Scientist: A helix glutamate of the target, a molybdenum-pterin-binding protein from Aquificota, meets this nanobody through both side chain and backbone.

The target is MKKNEIKYKVWLEKDGEIIIGLGRDELLRKVQETGSIKKAAESIGISYKKALEYIKAMEKRTGKKLVETKRGGKERGGSSLTEEALILLNRFEKIKKDFDSLVRKLESNG

The starting nanobody is ELQLVESGGGLVQAGGSLTVSCAASGFEFEFYAVGWSRQAPGKERELVAGIVNERKIIYADTVKGRFTISRDNAKNTLYLQMNSLKPEDTAMYYCARIKNVNANKVRFDYWGQGTQVTVSG

This is the structural model for those sequences.
């Protein structure tokens, strides 16, 4: 390809602190898909400890519970996304979709 | 006020098709994961289908290949197209928001009165 490609990054902040984006959205998506924070962390190439830190930070910054983990067992698939996490992820995906559409327009116009 | 109102149920012959729909109001529908459950007489409610997000749609094994879930965010409406209907699909069909997701396991909040689908044959 001879022409330049437009790249962008987008994330949401509140009071200067990251809420979602920059990998946190993919982490939540993988928790939903696998039911496991550990497997989700592995799939995106971060430590389990780092994944827990990301989730805790998002919950603190939104004031909402985002991931629930089943008690009383070592069973895989015991983690789930709450409705609040699903809403947050869907809102963020809409933002990314709109940016993608803009990029496509700009590249085709010139 | 949050409302989910199902419609489009009815009597249909085995092998036939039917579309049920759900009108949503009182919340920003496009950002919510939503789906369908059903309950036959004397049975527990079971998942039929759910739209978790644009990339993740879940179907119960019993309906895969026969049912299609879709949504129209501009009309705040959720749909379930049911083809190749069987007598065992007879149930009250409920629209709901998805409360919790773990892999392919989905928990719903059930808010509607449901719409009855009866398959004769």
């Amino acid at each position: 390809m001879k022409k330049n490609e437009i790249k962008y990054k987008v994330w949401l902040e509140k009071d200067g602190e990251i809420i979602i984006g920059l990998g946190r959205d993919e982490l939540l998506r993988k928790v939903q898909e696998t039911g496991s924070i550990k497997k989700a962390a592995e799939s995106i190439g971060i430590s389990y400890k780092k994944a827990l830190e990301y989730i805790k930070a998002m919950e603190k910054r939104t004031g909402k519970k985002l991931v629930e983990t089943k008690r009383g067992g070592k069973e895989r698939g015991g983690s789930s996304l709450t409705e609040e996490a699903l809403i947050l992820l869907n809102r963020f995906e809409k933002i990314k979709k709109d940016f993608d559409s803009l990029v496509r327009k700009l590249e085709s116009n010139g | 006020e949050l409302q989910l109102v199902e419609s489009g149920g009815g009597l249909v012959q085995a092998g036939g098709s039917l579309t049920v729909s759900c009108a949503a109001s009182g919340f920003e529908f496009e950002f919510y994961a939503v789906g369908w459950s059903r309950q036959a007489p004397g049975k527990e409610r079971e998942l039929v289908a759910g739209i978790v997000n644009e990339r993740k749609i879940i179907y119960a094994d019993t309906v895969k290949g026969r049912f299609t879930i879709s949504r129209d965010n501009a009309k705040n409406t959720l749909y379930l197209q049911m083809n190749s209907l069987k007598p065992e699909d007879t149930a009250m069909y409920y629209c709901a928001r998805i409360k919790n997701v773990n892999a392919n396991k989905v928990r719903f909040d059930y808010w509607g009165q449901g719409t009855q689908v009866t398959v004769s044959g």

Colleague: That is target E83, numbering each chain sequentially rather than by antibody convention. It forms a salt bridge with binder R97 and a backbone hydrogen bond with binder K99. All structures and outcomes here are computed, not measured.

Scientist: With Y32→H, N100→Q and N102→Q, does the nanobody bind more tightly or more loosely?

Colleague: More tightly, by prediction, so this becomes the parent for further edits. In CDR1, H32 keeps tyrosine's packing against target E83 and I87. In CDR3, Q100 retains hydrogen bonds to target E68 and S80 and adds packing, while Q102 trades a hydrogen bond for contact along target G78 to S80. The longer amides may reach better, but no edit is isolated.

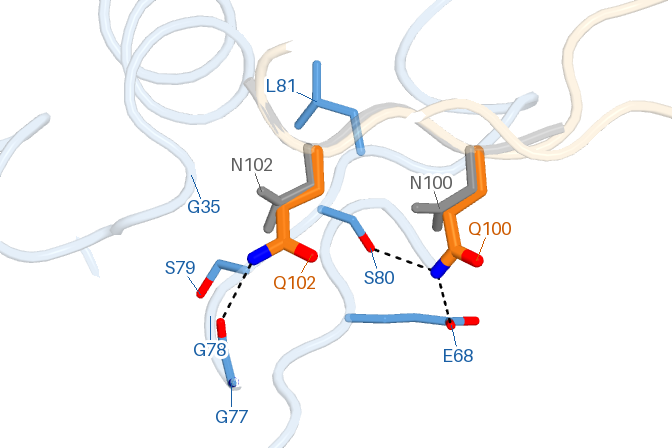
N102→Q and N100→Q near target E68 and S80, with old side chains gray, new ones orange and target residues blue. In every panel, a dashed line is a polar contact in that particular model; a bond that most other predictions lack is treated as absent in the text.

Scientist: Rate F31→K, H32→I and V52→L.

Colleague: Very harmful, the predictions say. No reliable pose emerges. Binder F31 lies against target N90, R91 and K94, where lysine plausibly meets repulsion.

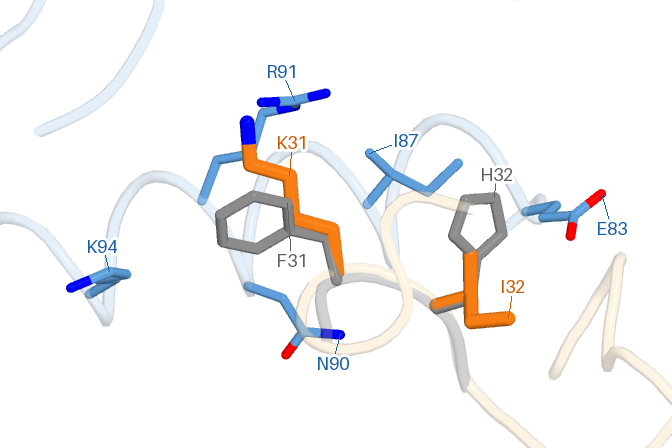
F31→K and H32→I, laid onto the parent's pose, near target I87, R91 and K94.

Scientist: Do F31→Y, V52→I and K56→Y tend to improve or spoil binding?

Colleague: They tend to spoil predicted binding. Y31 stops packing against target N90, although in CDR2 I52 gains a backbone hydrogen bond to that residue and Y56 reaches target E33. The added hydroxyl at 31 may outweigh those gains.

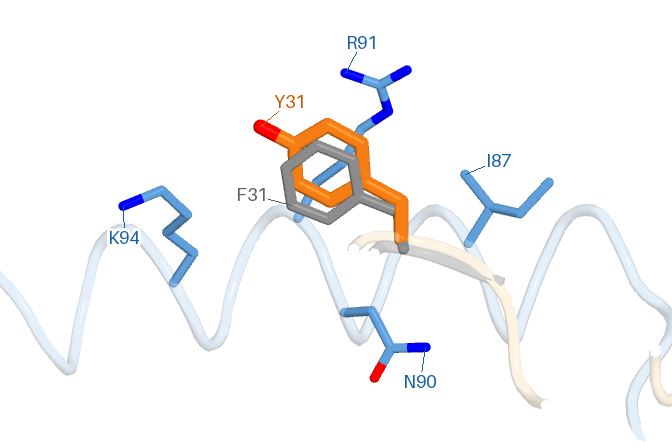
F31→Y beside target N90, R91 and K94.

Scientist: Do H32→Y, Q100→G and A103→G damage binding?

Colleague: They do; modelled binding suffers. G100 has no side chain to hydrogen-bond with target E68 and S80, the likeliest cost, despite a new salt bridge from binder R107 to that glutamate. Y32 packs as histidine does, and G103 keeps its backbone pairing with target Q32.

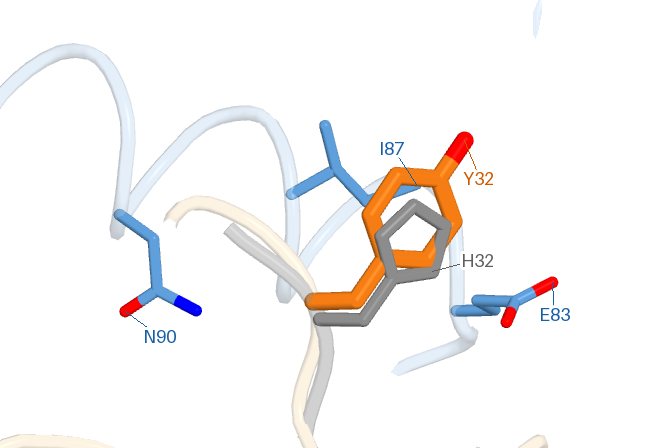
H32→Y beside target E83, I87 and N90.

Scientist: Would R97→Y, I98→L and Q100→Y make the binder better?

Colleague: Probably not; it is predicted to be far worse. The pose is uncertain, but these CDR3 edits remove the charge that pairs with target E83 and the amide that bonds to target E68 and S80.

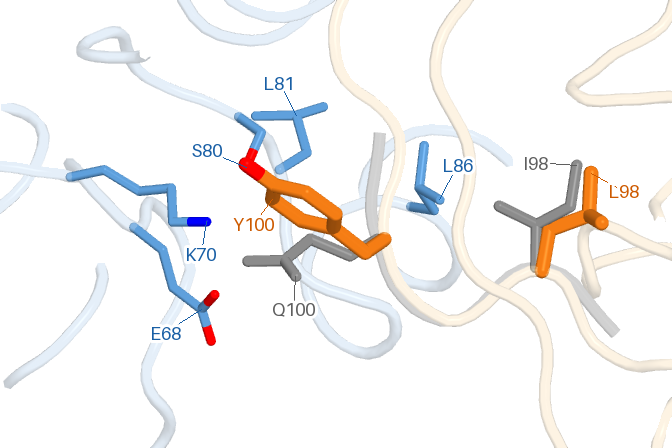
Q100→Y and I98→L near target E68, S80 and L86.

Scientist: Is the design with R97→S, I98→L and V101→M a better binder than the parent?

Colleague: No, it is computed to be much poorer, with no dependable placement. Serine cannot keep the salt bridge, and methionine may be too long where V101 nestles against target Q32 and L86.

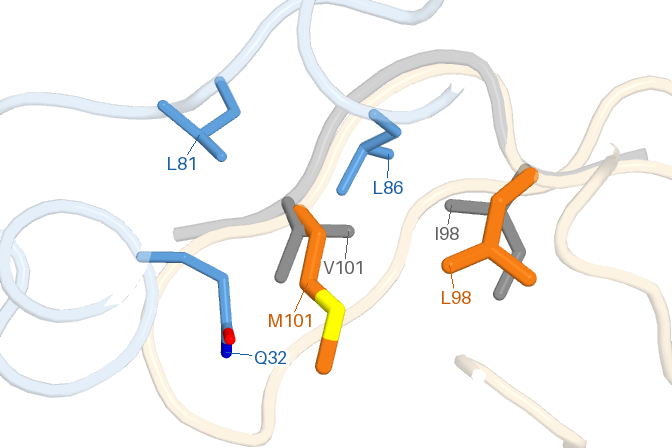
V101→M and I98→L near target Q32, L81 and L86.

Scientist: Is binding tighter or looser with E28→P, V52→H and A103→Q?

Colleague: Far looser, as modelled. Proline removes CDR1's salt bridge to target R91, and the larger residues at 52 and 103 might crowd target Q32. Without a trustworthy pose, the cause stays open.

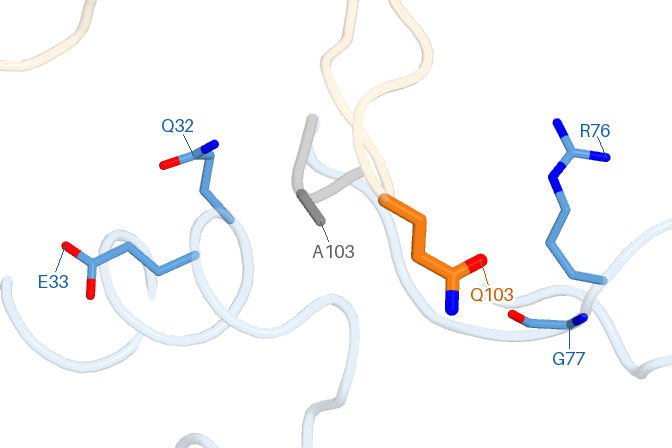
A103→Q, laid onto the parent's pose, near target Q32, E33 and R76.

Scientist: How do you rate F31→S, Q100→K and K105→W?

Colleague: Most likely very harmful to predicted binding, and the new contacts are uncertain. Serine gives up the ring lying against target R91 and K94, and lysine cannot accept hydrogen bonds as glutamine can. Binder K105 has no steady contact to lose.

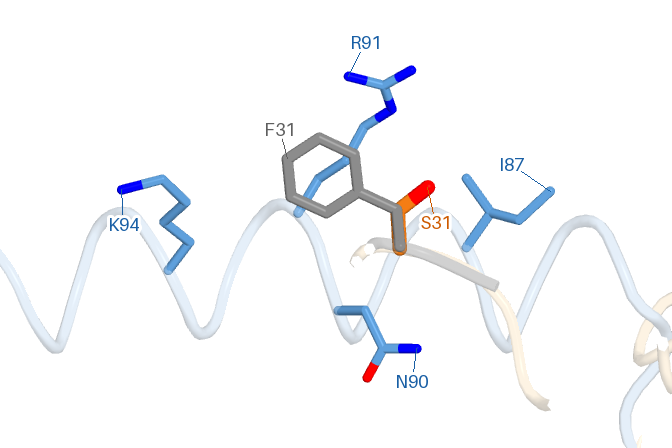
F31→S, laid onto the parent's pose, near target N90, R91 and K94.

Scientist: Do K99→V and A103→G improve binding or spoil it?

Colleague: Seemingly neither, by prediction, so the parent stays. V99 adds packing against target E83. Both positions keep their backbone pairing, with target E83 and Q32 respectively, which may explain the tolerance.

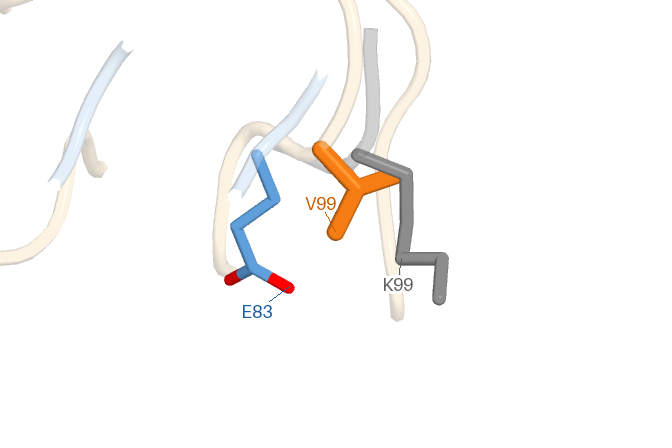
K99→V beside target E83.

Scientist: Assess whether E54→R, R55→E and A103→G damage binding.

Colleague: They don't; computed binding is about level, and the parent stays. In CDR2, R54 turns a salt bridge with target K97 into a like-charge encounter, while E55 drops arginine's like-charge contact with target R29. These effects may cancel, or both may be minor.

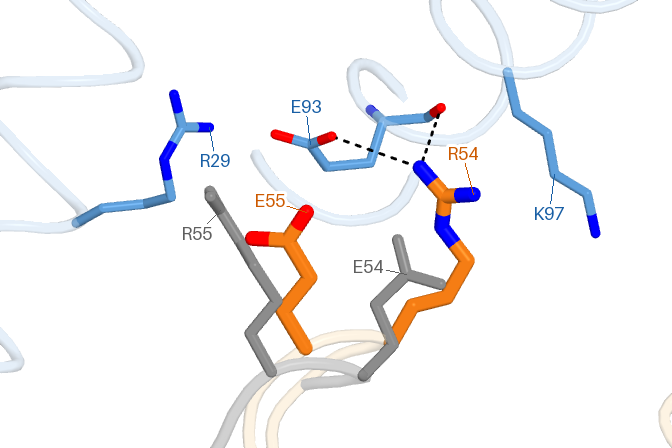
E54→R and R55→E near target R29, E93 and K97.

Scientist: Would F31→Y and H32→Y improve the binder?

Colleague: Probably not; the prediction looks far worse, with no convincing pose. The starting design accommodates Y32, so suspicion falls on Y31 or on the adjacent tyrosines together.

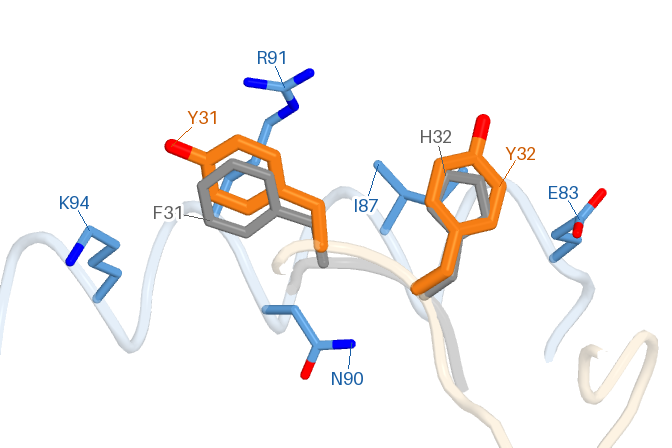
F31→Y and H32→Y near target E83, I87 and N90.

Scientist: Do F31→D, V101→F and K105→Y give a better binder than the parent?

Colleague: No, a much poorer one is expected, and its placement is unresolved. Aspartate might complement target R91 and K94 in charge, but lacks a ring to cover their aliphatic stems. F101 may also be too bulky beside target L86.

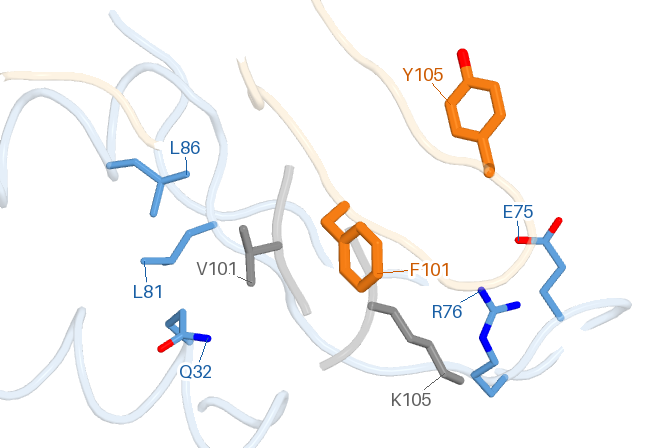
V101→F and K105→Y, laid onto the parent's pose, near target Q32, R76 and L86.

Scientist: Do N53→Y, K56→Y and K99→N tighten or loosen binding?

Colleague: They tighten predicted binding, giving a new parent. Where N53 only grazes target N90, Y53 lies against target R29, Q32, L89 and E93 and hydrogen-bonds to that glutamine. Y56 adds contact with target E33, and N99 with target E83. CDR2 gains backbone hydrogen bonds to target N90 and E93, while binder F31 loses its own. Y53 filling unused space seems the likeliest contributor, though it is never tried alone.

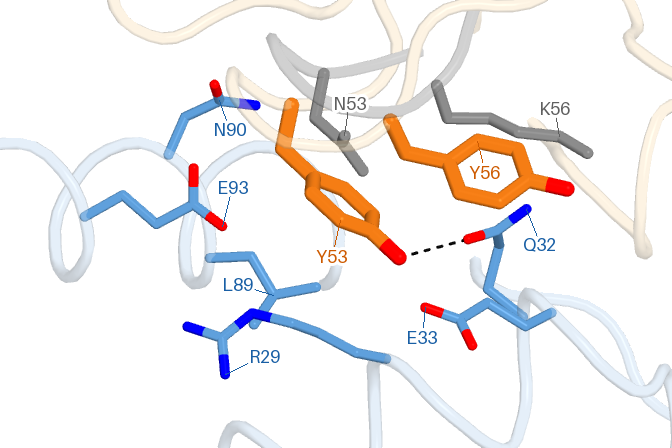
N53→Y and K56→Y near target R29, Q32, E33 and L89.

Scientist: Rate Y56→R with R97→L.

Colleague: Very harmful, by prediction, leaving no credible pose. Leucine cannot form the salt bridge to target E83, a loss shared by every replacement of R97. Removing the ring beside target Q32 and E33 may add to the cost.

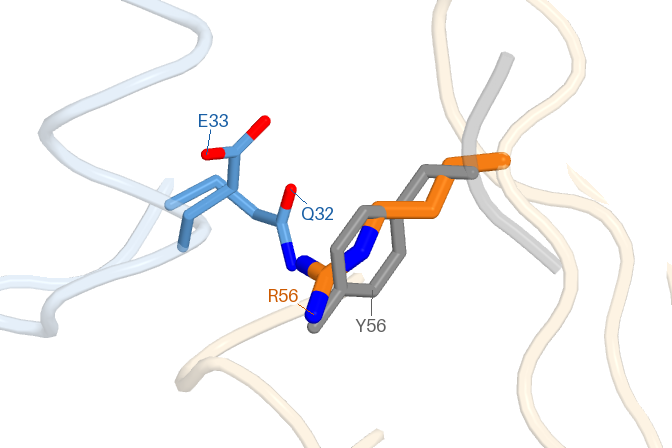
Y56→R, laid onto the parent's pose, beside target Q32 and E33.

Scientist: Do N99→V and A103→G tend to help or hurt?

Colleague: They tend to help modelled binding, and both carry forward. Their own contacts with target E83 and Q32 persist, while binder Q102 shifts from target G78 to G35 and binder D109 no longer sits close to the like-charged target E83. The loop may settle better, but these same residues make little difference in the earlier parent, and the contacts don't fully explain why.

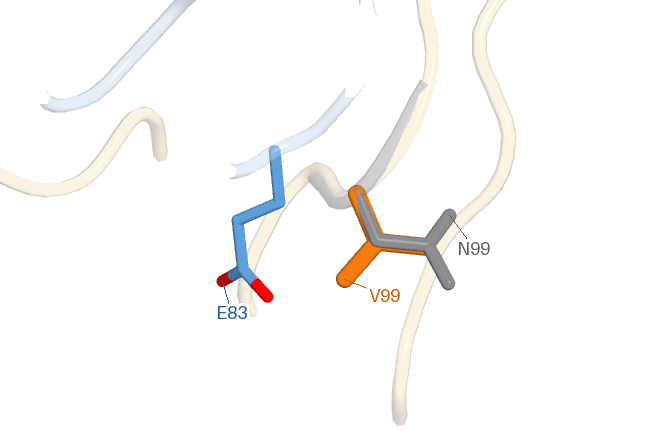
N99→V beside target E83.

Scientist: Do F31→Y, V52→I and V99→E damage binding?

Colleague: They do; predicted binding suffers greatly. E99 keeps its backbone bond but loses packing against target E83, whose charge may repel it. I52 loses valine's backbone hydrogen bond to target N90, although Y31 gains one there.

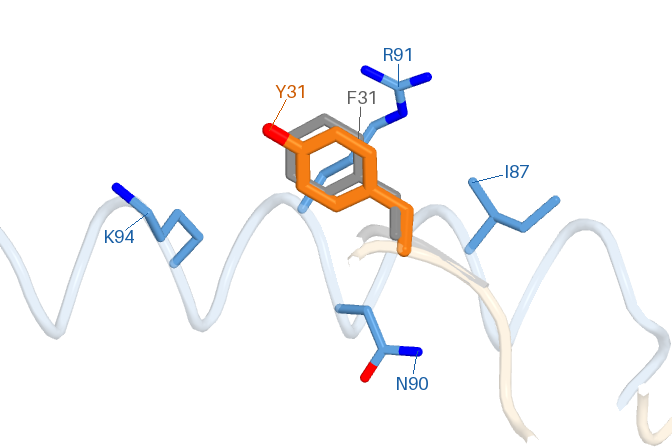
F31→Y near target I87, N90, R91 and K94.

Scientist: Which design is best overall?

Colleague: The one carrying Y32→H, N53→Y, K56→Y, K99→V, N100→Q, N102→Q and A103→G. It is predicted to bind far better than the start, with a confidently modelled interface.

Its sequence is ELQLVESGGGLVQAGGSLTVSCAASGFEFEFHAVGWSRQAPGKERELVAGIVYERYIIYADTVKGRFTISRDNAKNTLYLQMNSLKPEDTAMYYCARIVQVQGNKVRFDYWGQGTQVTVSG

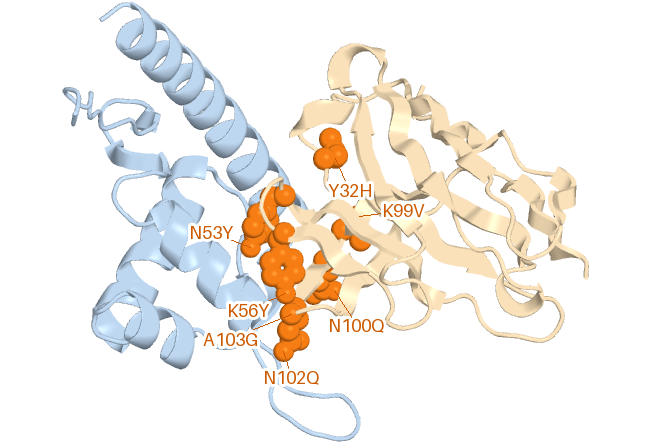
The final complex, with the target pale blue, the binder pale orange and side chains that differ from the start as orange spheres.

Scientist: What does this target want from a binder?

Colleague: The predictions favor meeting target E83 with binder R97 for a salt bridge, H32 for a hydrogen bond and V99 for packing. Further along CDR3, they favor glutamines at 100 and 102 around target S80, a compact V101 against target L86, and a small residue at 103 pairing with target Q32's backbone. Against the helices, they favor binder Y53 and Y56 around target Q32, and F31 across target R91 and K94, with binder E28 supplying an opposite charge nearby.

Because the edits come in groups, each preference is an inference. The predictions tolerate swapping the charges at binder 54 and 55 together, but argue against replacing R97 or F31, even with tyrosine, enlarging V52 or V101, or putting an acid at 99.